An acidic protein surface poses a double problem for a binder: its carboxylates need partners to compensate for lost water, while the nonpolar patches between them need side chains of complementary shape. The site in this case, on a YecA family protein from Gammaproteobacteria, mixed both chemistries across several helices and adjoining loops.

Target sequence: MSPDHDELADLFLALGALHPPAELDGYAAGFLSAGGRLEKDAWLKHCGELLDCDIPNPDDAVQLFKVYQAALESMTAGDIALDLLLPGDDFGLDQRIASLGQWCQGFLTGFAMAGKTGALAVGEISEDLSEALSDLAAIAQISPDESGDEDGEQDFFSVCEYVRVAAMSVFLECNQKSRQTAVEPPRLH

Starting minibinder: MRRDRRERRIRLIKRMWRLLYRYFGPSFSPELRRRFEYVMDHADSEDFIPEFLEVYAAIRAERRARR

Here is the predicted structure of the unmutated complex.
């Protein structure tokens, strides 16, 4: 089942997390997009490191694992309409922009982390995807003080749609190549 | 400031169009592919933003119908 943003936001507050649930959702998407896959216990270790906290409560662990499961399900469905775990329309535009920026930051962190584990062949990213990753980095820096007028709302919508398409494009390219590579594990010194 | 936001939006829409064509284009219906390619050829001004969004919505609707 899809995670609930407001319930996760309450959990994150209780855990003392510095960043919103969007960061974790983006991290899952980025890790998966690079071809990374995690078992439940490994995912929870990643959550603890990203959130800088212990996760001793099994009910909290279930909630956090739902983020991973939903991201995997959404991305493997191959739909353009990737779900982004963002605050709803009842939140101010500044909060939604900040969360989108954190989603993009999480995505880049997860993508890089999966690359370090050998899930992705280094240097084989297309020029279009390299540009897309740079765009996500720039989006992560957009000021949350942007105005809530009609132009600002349309800009936010366009940026969100770009983020969905960019993230899915990274997933589609890298996961076809990852399948071919996973048959022979590398030996490194 | 407003000019900078509009330029960013146009740039991102163009890049979104290239990604859509590359990674999803083989699955477009012939009608949507024709419309898509027309928009790609004319995507140099924000006057085509409404047409971009209309074609994008049609692509999403077509893919939802396949589910």
């Amino acid at each position: 089942m899809s995670p609930d943003h407001d319930e996760l936001a309450d959990l994150f507050l209780a855990l003392g997390a510095l960043h919103p649930p969007a960061e974790l959702d983006g991290y899952a998407a980025g890790f998966l997009s690079a071809g990374g896959r995690l078992e439940k216990d490994a995912w929870l270790k990643h959550c603890g490191e990203l959130l800088d906290c212990d996760i001793p409560n099994p009910d909290d662990a279930v909630q956090l694992f739902k983020v991973y499961q939903a991201a995997l399900e959404s991305m493997t469905a191959g739909d353009i309409a990737l779900d982004l775990l963002l605050p709803g329309d009842d939140f101010g535009l500044d909060q939604r922009i900040a969360s989108l920026g954190q989603w993009c930051q999480g995505f880049l962190t997860g993508f890089a982390m999966a690359g370090k584990t050998g899930a992705l062949a280094v240097g084989e990213i297309s020029e279009d995807l390299s540009e897309a990753l740079s765009d996500l980095a720039a989006i992560a820096q957009i000021s949350p003080d942007e105005s809530g007028d009609e132009d600002g709302e349309q800009d936010f919508f366009s940026v969100c749609e770009y983020v969905r398409v960019a993230a899915m494009s990274v997933f589609l390219e890298c996961n076809q190549k990852s399948r071919q590579t996973a048959v022979e594990p590398p030996r490194l010194h | 400031m407003r000019r900078d936001r509009r330029e960013r939006r146009i740039r991102l829409i163009k890049r979104m169009w290239r990604l859509l064509y590359r990674y999803f284009g083989p699955s477009f219906s012939p009608e949507l592919r024709r419309r898509f390619e027309y928009v790609m050829d004319h995507a140099d001004s924000e006057d085509f933003i409404p047409e971009f969004l209309e074609v994008y919505a049609a692509i999403r609707a077509e893919r939802r119908a396949r589910r």

The binder had 67 residues, and all higher residue numbers below belong to the target. Its first helix set arginines against the acids, and L12, M16, L19, L20, Y23 and F24 against the surface around Y162, V165 and I80. Its third helix added Y56, R60 and R63.

All structures and outcomes were computed by structure prediction, and none was measured. Each mutant was made from the incumbent, the best design up to that point, and compared with it.

## Positions 20 and 23

With L to S at position 20 and Y to F at position 23, predicted affinity was similar to the incumbent's. Serine nearly lost touch with the target's I80 and V165. Phenylalanine, lacking a hydroxyl, gave up hydrogen bonds to S126 and E173 but lay against S169, L172 and E173. New salt bridges from binder R22 and R60 may have compensated. The starting design stayed.

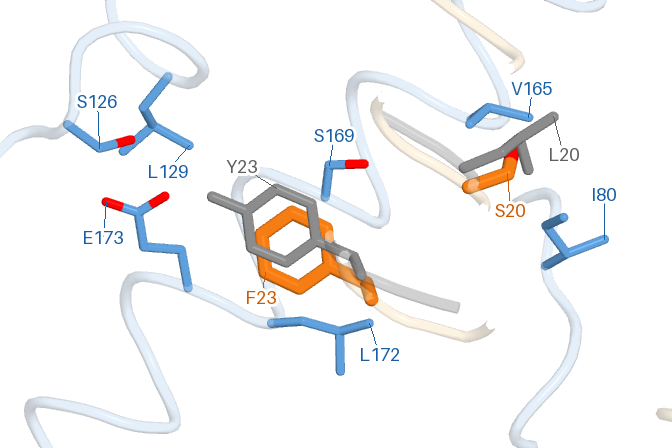
Y to F at position 23 and L to S at position 20 near target I80, V165 and E173, with old side chains gray, new ones orange and target residues blue. Throughout, dashed lines are the polar contacts of just the one model drawn; some don't hold up in repeat predictions, and the text doesn't count them.

## Positions 19, 24 and 67

Changing L to F at position 19, F to L at position 24 and R to K at position 67 was predicted to make binding much weaker. No reliable complex emerged. L19 had fitted against target Y162 and A166, and F24 against I80 and L172, while R67 only grazed D79. Crowding at 19 and lost coverage at 24 were both plausible causes.

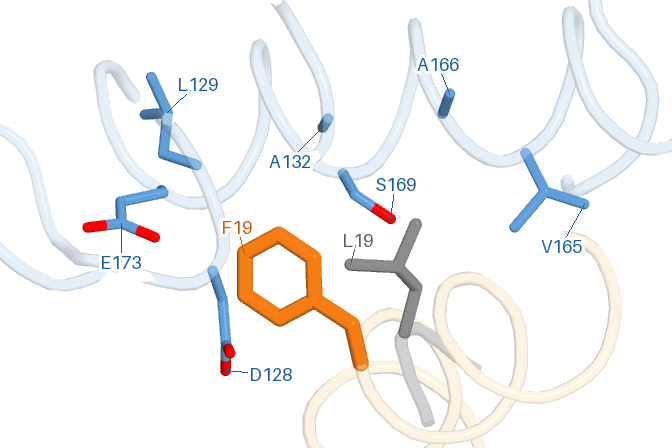
L to F at position 19, among target A132, V165 and A166.

## Positions 5 and 19

After R to K at position 5 and L to K at position 19, the complex was expected to form far less readily. Its geometry was uncertain. The first mutation kept the charge that had paired with target D151. The second put a charge where leucine had met Y162 and A166, probably the costlier change.

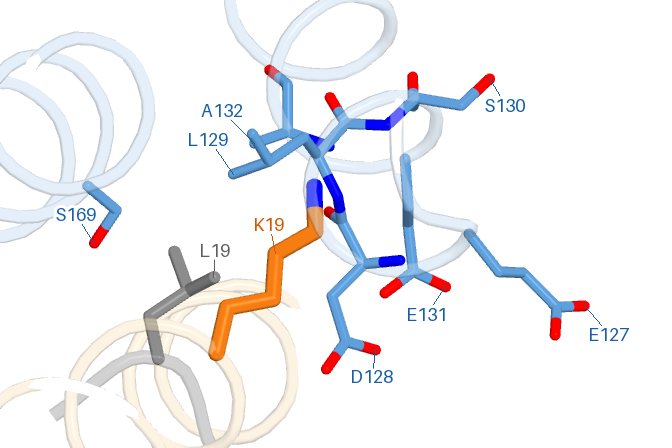
L to K at position 19, laid onto the earlier pose near target D128, E131 and A132.

## Positions 9 and 15

Given R to Y at position 9 and R to F at position 15, the modelled binder gripped far more loosely than the incumbent. It found no dependable placement. R9 had formed a salt bridge with target D151, and R15 with E131 and D135. Neutral rings could not replace that charge pairing, which may explain the loss.

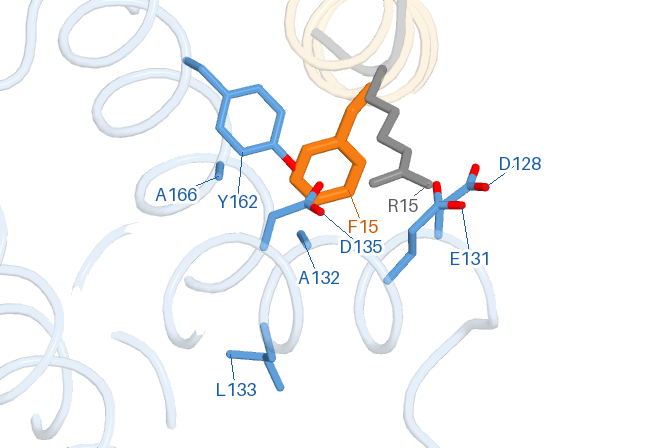
R to F at position 15, laid onto the earlier pose near target E131, D135 and Y162.

## Positions 19, 22 and 24

The next mutant carried L to Y at position 19, R to H at position 22 and F to V at position 24, and predicted affinity worsened sharply. No trustworthy pose remained. The mutations enlarged the residue facing target A166, removed the arginine paired with D128 and shrank the cover over I80 and L172. Any of these could have been responsible.

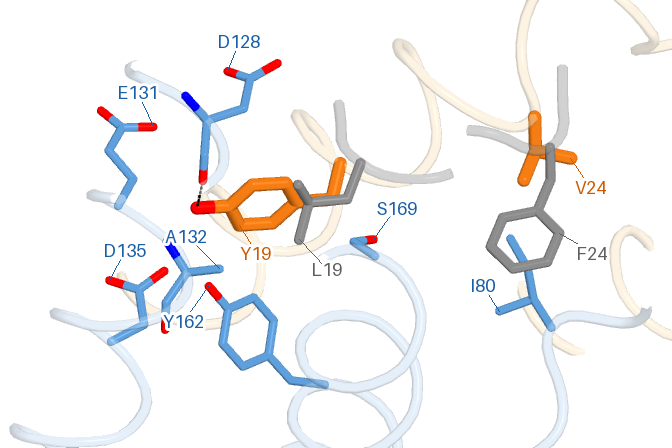
L to Y at position 19 and F to V at position 24, with target I80, A132 and Y162.

## Positions 15 and 24

R to S at position 15 with F to Y at position 24 diminished computed affinity. Tyrosine kept phenylalanine's contacts with target I80 and L172. Serine touched Y162 but lost the salt bridges to E131 and D135, making the missing charge the likelier cause.

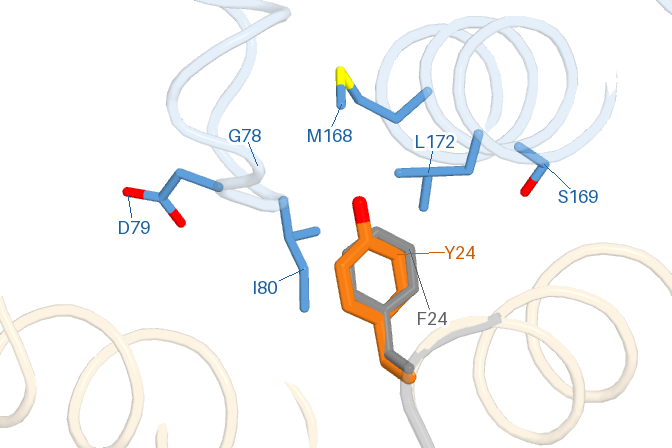
F to Y at position 24, beside target I80, M168 and L172.

## Positions 9 and 53

For R to L at position 9 and L to W at position 53, predicted affinity was higher. L9 traded the salt bridge with target D151 for packing against D155 and S158. L53 had scarcely reached F157, whereas the broad indole of W53 covered F157, S158 and E161, plausibly burying more surface. Both mutations were carried forward.

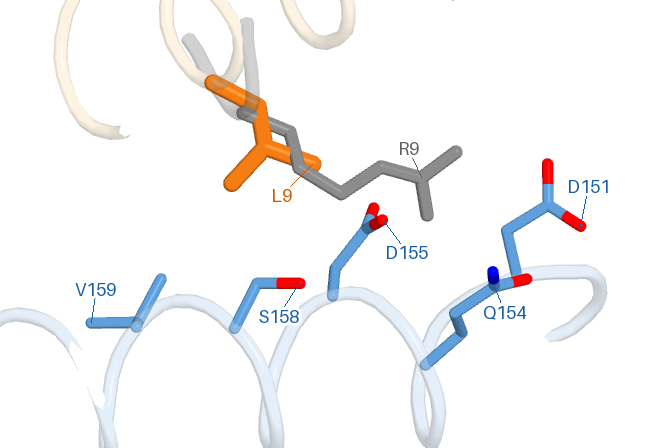
R to L at position 9, near target D151, D155 and S158.

## Positions 2 and 20

On the next prediction, R to H at position 2 and L to H at position 20 made binding much weaker. H2 lost arginine's salt bridge to target E150. H20 kept I80 but lost V165, and binder Y56 also left I80. Since serine had been tolerated at 20, polarity alone seemed an insufficient explanation, though a rigid polar ring may have fitted poorly.

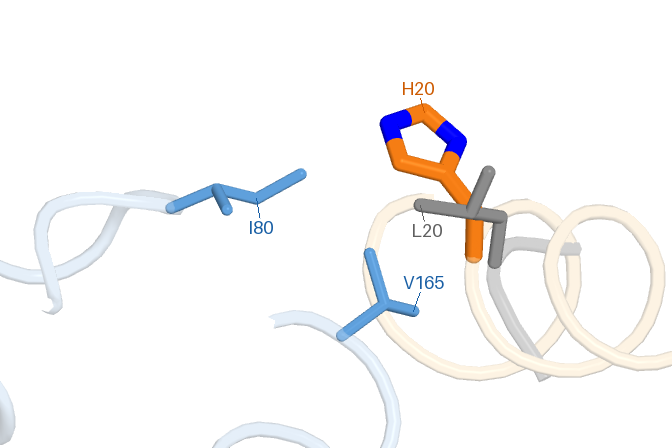
L to H at position 20, facing target I80 and V165.

## Positions 24, 55 and 63

With F to W at position 24, V to A at position 55 and R to L at position 63, the complex was expected to form more readily. W24 met the same target residues as phenylalanine, I80, M168 and L172, perhaps covering them more fully. L63 gave up a hydrogen bond to the G78 backbone and lay against D79 and I80. Position 55 made no lasting contact. Credit could not be divided, and all three entered the incumbent.

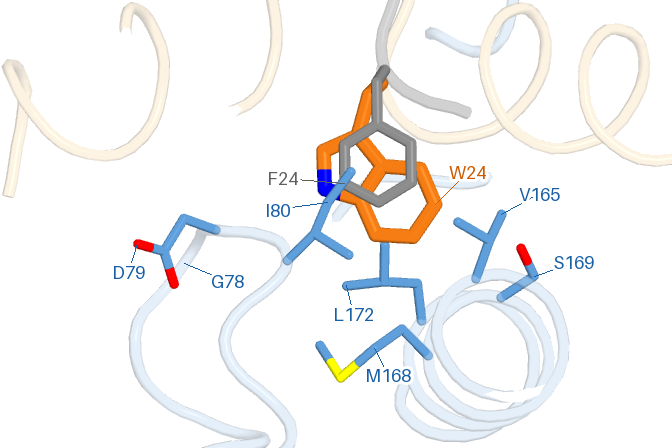
F to W at position 24, against target I80, M168 and L172.

## Positions 9, 12 and 21

Once L to R at position 9, L to V at position 12 and Y to W at position 21 were made, the modelled grip was about as tight as before. R9 formed salt bridges with target D151 and D155, but the shorter V12 lost S158 and V159, keeping Y162, and W21 lost tyrosine's contact with P186. Gains and losses may have cancelled. The incumbent stayed.

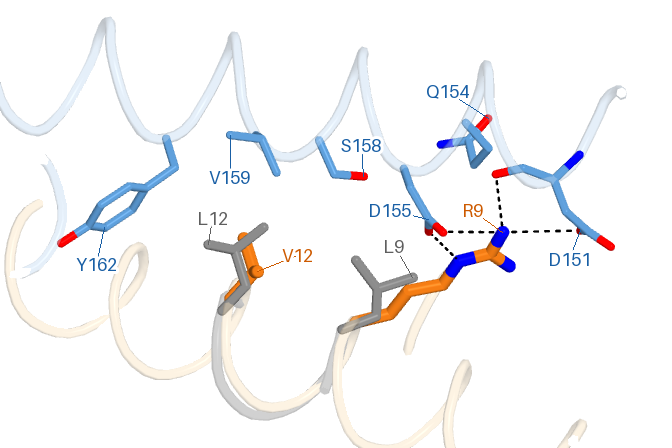
L to V at position 12 and L to R at position 9, near target D151, D155 and Y162.

## Positions 19 and 63

L to I at position 19 and L to K at position 63 worsened predicted affinity. Isoleucine, branched nearer the backbone, kept target Y162, V165 and A166 but lost D128, A132 and S169. K63 left I80 and only brushed D79. At both positions, leucine's shape appeared the better fit.

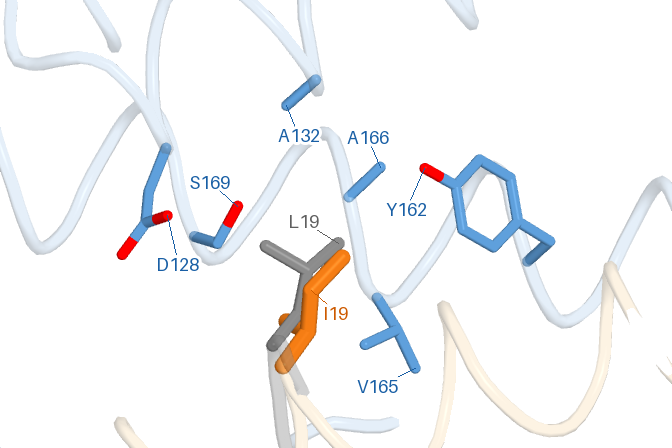
L to I at position 19, among target A132, Y162 and A166.

## Positions 12 and 15

Under L to H at position 12 and R to K at position 15, computed affinity was diminished. Lysine preserved the salt bridges to target E131 and D135, although it left Y162. Histidine lost S158 and V159 and hardly reached Y162, so poorer packing at 12 seemed the main cost.

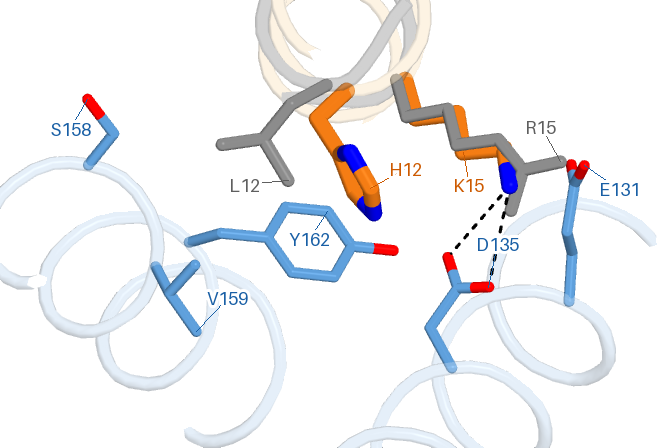
R to K at position 15 and L to H at position 12, near target E131, D135 and Y162.

## Positions 24 and 53

For W to M at position 24 and W to T at position 53, predicted affinity was far lower. M24 held target I80 but released M168 and L172. T53 lost F157, S158 and E161 and merely grazed Q154. The smaller side chains apparently could not span the patches that the indoles had covered.

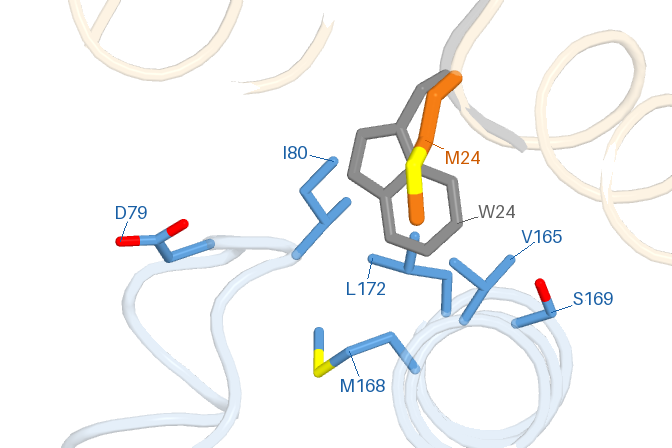
W to M at position 24, near target I80, M168 and L172.

## Positions 19, 20 and 21

L to K at position 19, L to A at position 20 and Y to I at position 21 were predicted to weaken binding. This time K19 was placed, pairing with target E131, but it lost leucine's contact with Y162 and V165. A20 drew back from V165, and I21 lost P186. The new salt bridge seemingly did not repay the lost packing.

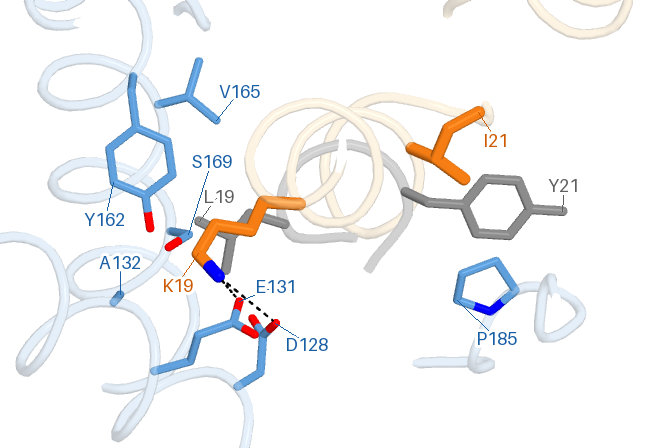
L to K at position 19 and Y to I at position 21, with target E131, Y162 and P185.

## Positions 20, 23 and 63

After L to M at position 20, Y to M at position 23 and L to V at position 63, the complex was expected to form less readily. M20 moved from target V165 to I80, M23 lost the hydrogen bonds to S126 and E173, and V63 lost D79. The whole binder shifted and its R5 left D151, obscuring any single cause. Phenylalanine's earlier tolerance at 23 hinted that the ring mattered more than the hydroxyl.

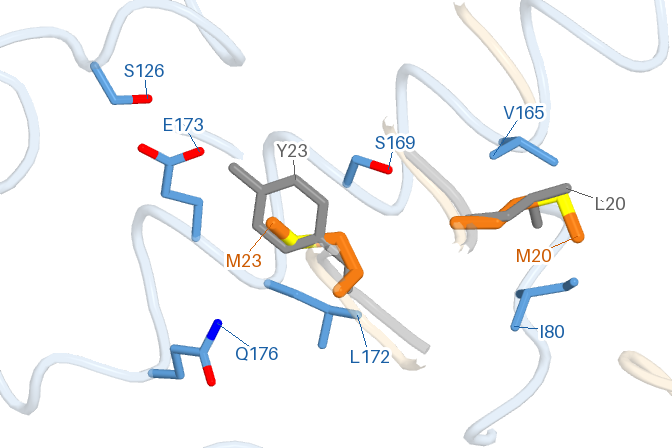
Y to M at position 23 and L to M at position 20, near target I80, S169 and E173.

## Positions 15, 17 and 42

With R to K at position 15, W to L at position 17 and H to N at position 42, the modelled binder gripped more tightly. K15 kept the salt bridge to target D135 and lay against E131 and Y162, though it no longer paired with E131. Positions 17 and 42 had no persistent target contact before or after, so the contacts did not explain the gain. This mutant became the incumbent.

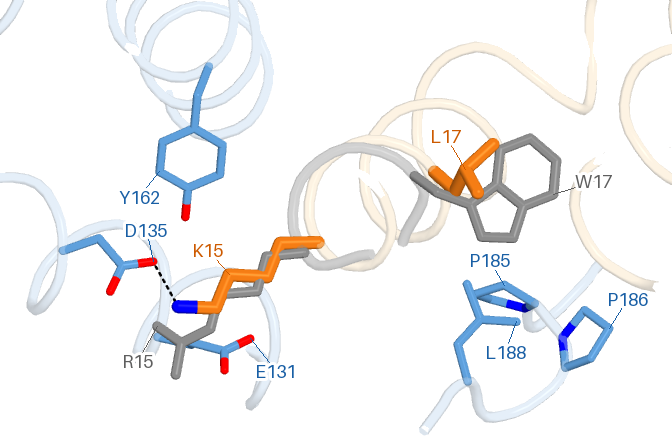
R to K at position 15 and W to L at position 17, with target E131, D135 and P186.

## Positions 17, 24 and 63

L to F at position 17, W to F at position 24 and L to R at position 63 worsened predicted affinity. F17 gained contact with target P185, P186 and L188. F24 retained I80, M168 and L172, and R63 regained the G78 backbone but left D79. Reversing two earlier mutations supported the pairing of W24 with L63, although F17 confounded the comparison.

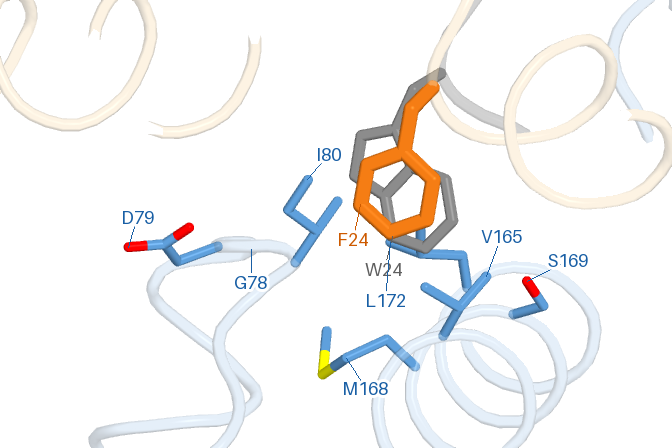
W to F at position 24, beside target I80, M168 and L172.

## Positions 12 and 16

L to T at position 12 with M to W at position 16 diminished computed affinity. T12 kept target Y162 but lost S158. W16 added S158 to methionine's contacts with E161, Y162 and V165, yet binder W53 lost E161 and K15 lost Y162. The bulky ring may have displaced its neighbors. Neither mutation was kept.

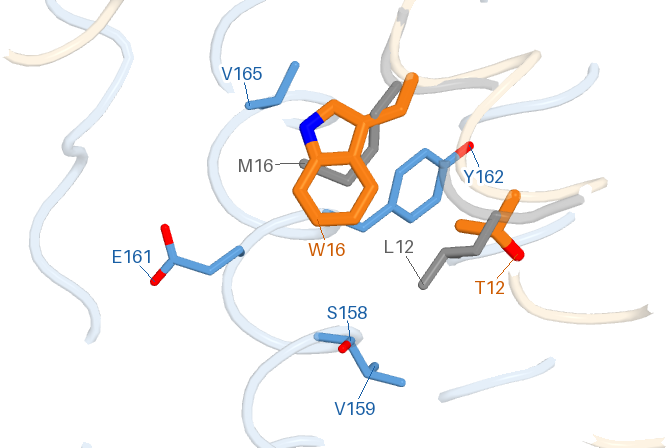
M to W at position 16 and L to T at position 12, around target S158, E161 and Y162.

## What the site favored

The best design was the mutant with K15, L17 and N42, which also inherited L9, W24, W53, A55 and L63. Its interface was confidently modelled, and its predicted binding was far stronger than the starting design's.

Final sequence: MRRDRRERLIRLIKKMLRLLYRYWGPSFSPELRRRFEYVMDNADSEDFIPEFWEAYAAIRAELRARR

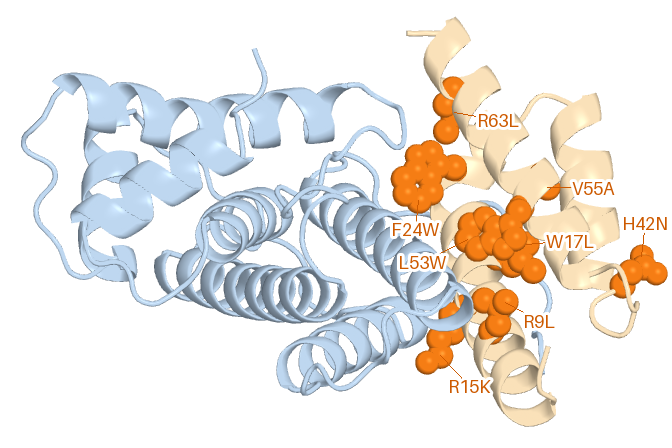
The final complex, with the target pale blue, the binder pale orange and side chains changed from the start as orange spheres.

The predictions favored a nonpolar center on the binder: L12, M16 and L19 over the target's Y162, V165 and A166, with L20 a more forgiving neighbor. Aromatic residues flanked it, with W24 on I80, M168 and L172, W53 on F157, and Y23 against S169 and E173. L63 suited the loop at I80.

Around this center they favored positive charge: R5 at the target's D151 and D155, lysine or arginine at 15 for D135, R18 and R22 at D128, and R60 at E161, which also accepted a hydrogen bond from Y56.

Because mutations always came in groups, the cautions were inferences. The predictions argued against replacing L19, putting polar residues at 12, removing the charge at 15, adding bulk at 16, or trading the rings at 23, 24 and 53 for nonaromatic side chains.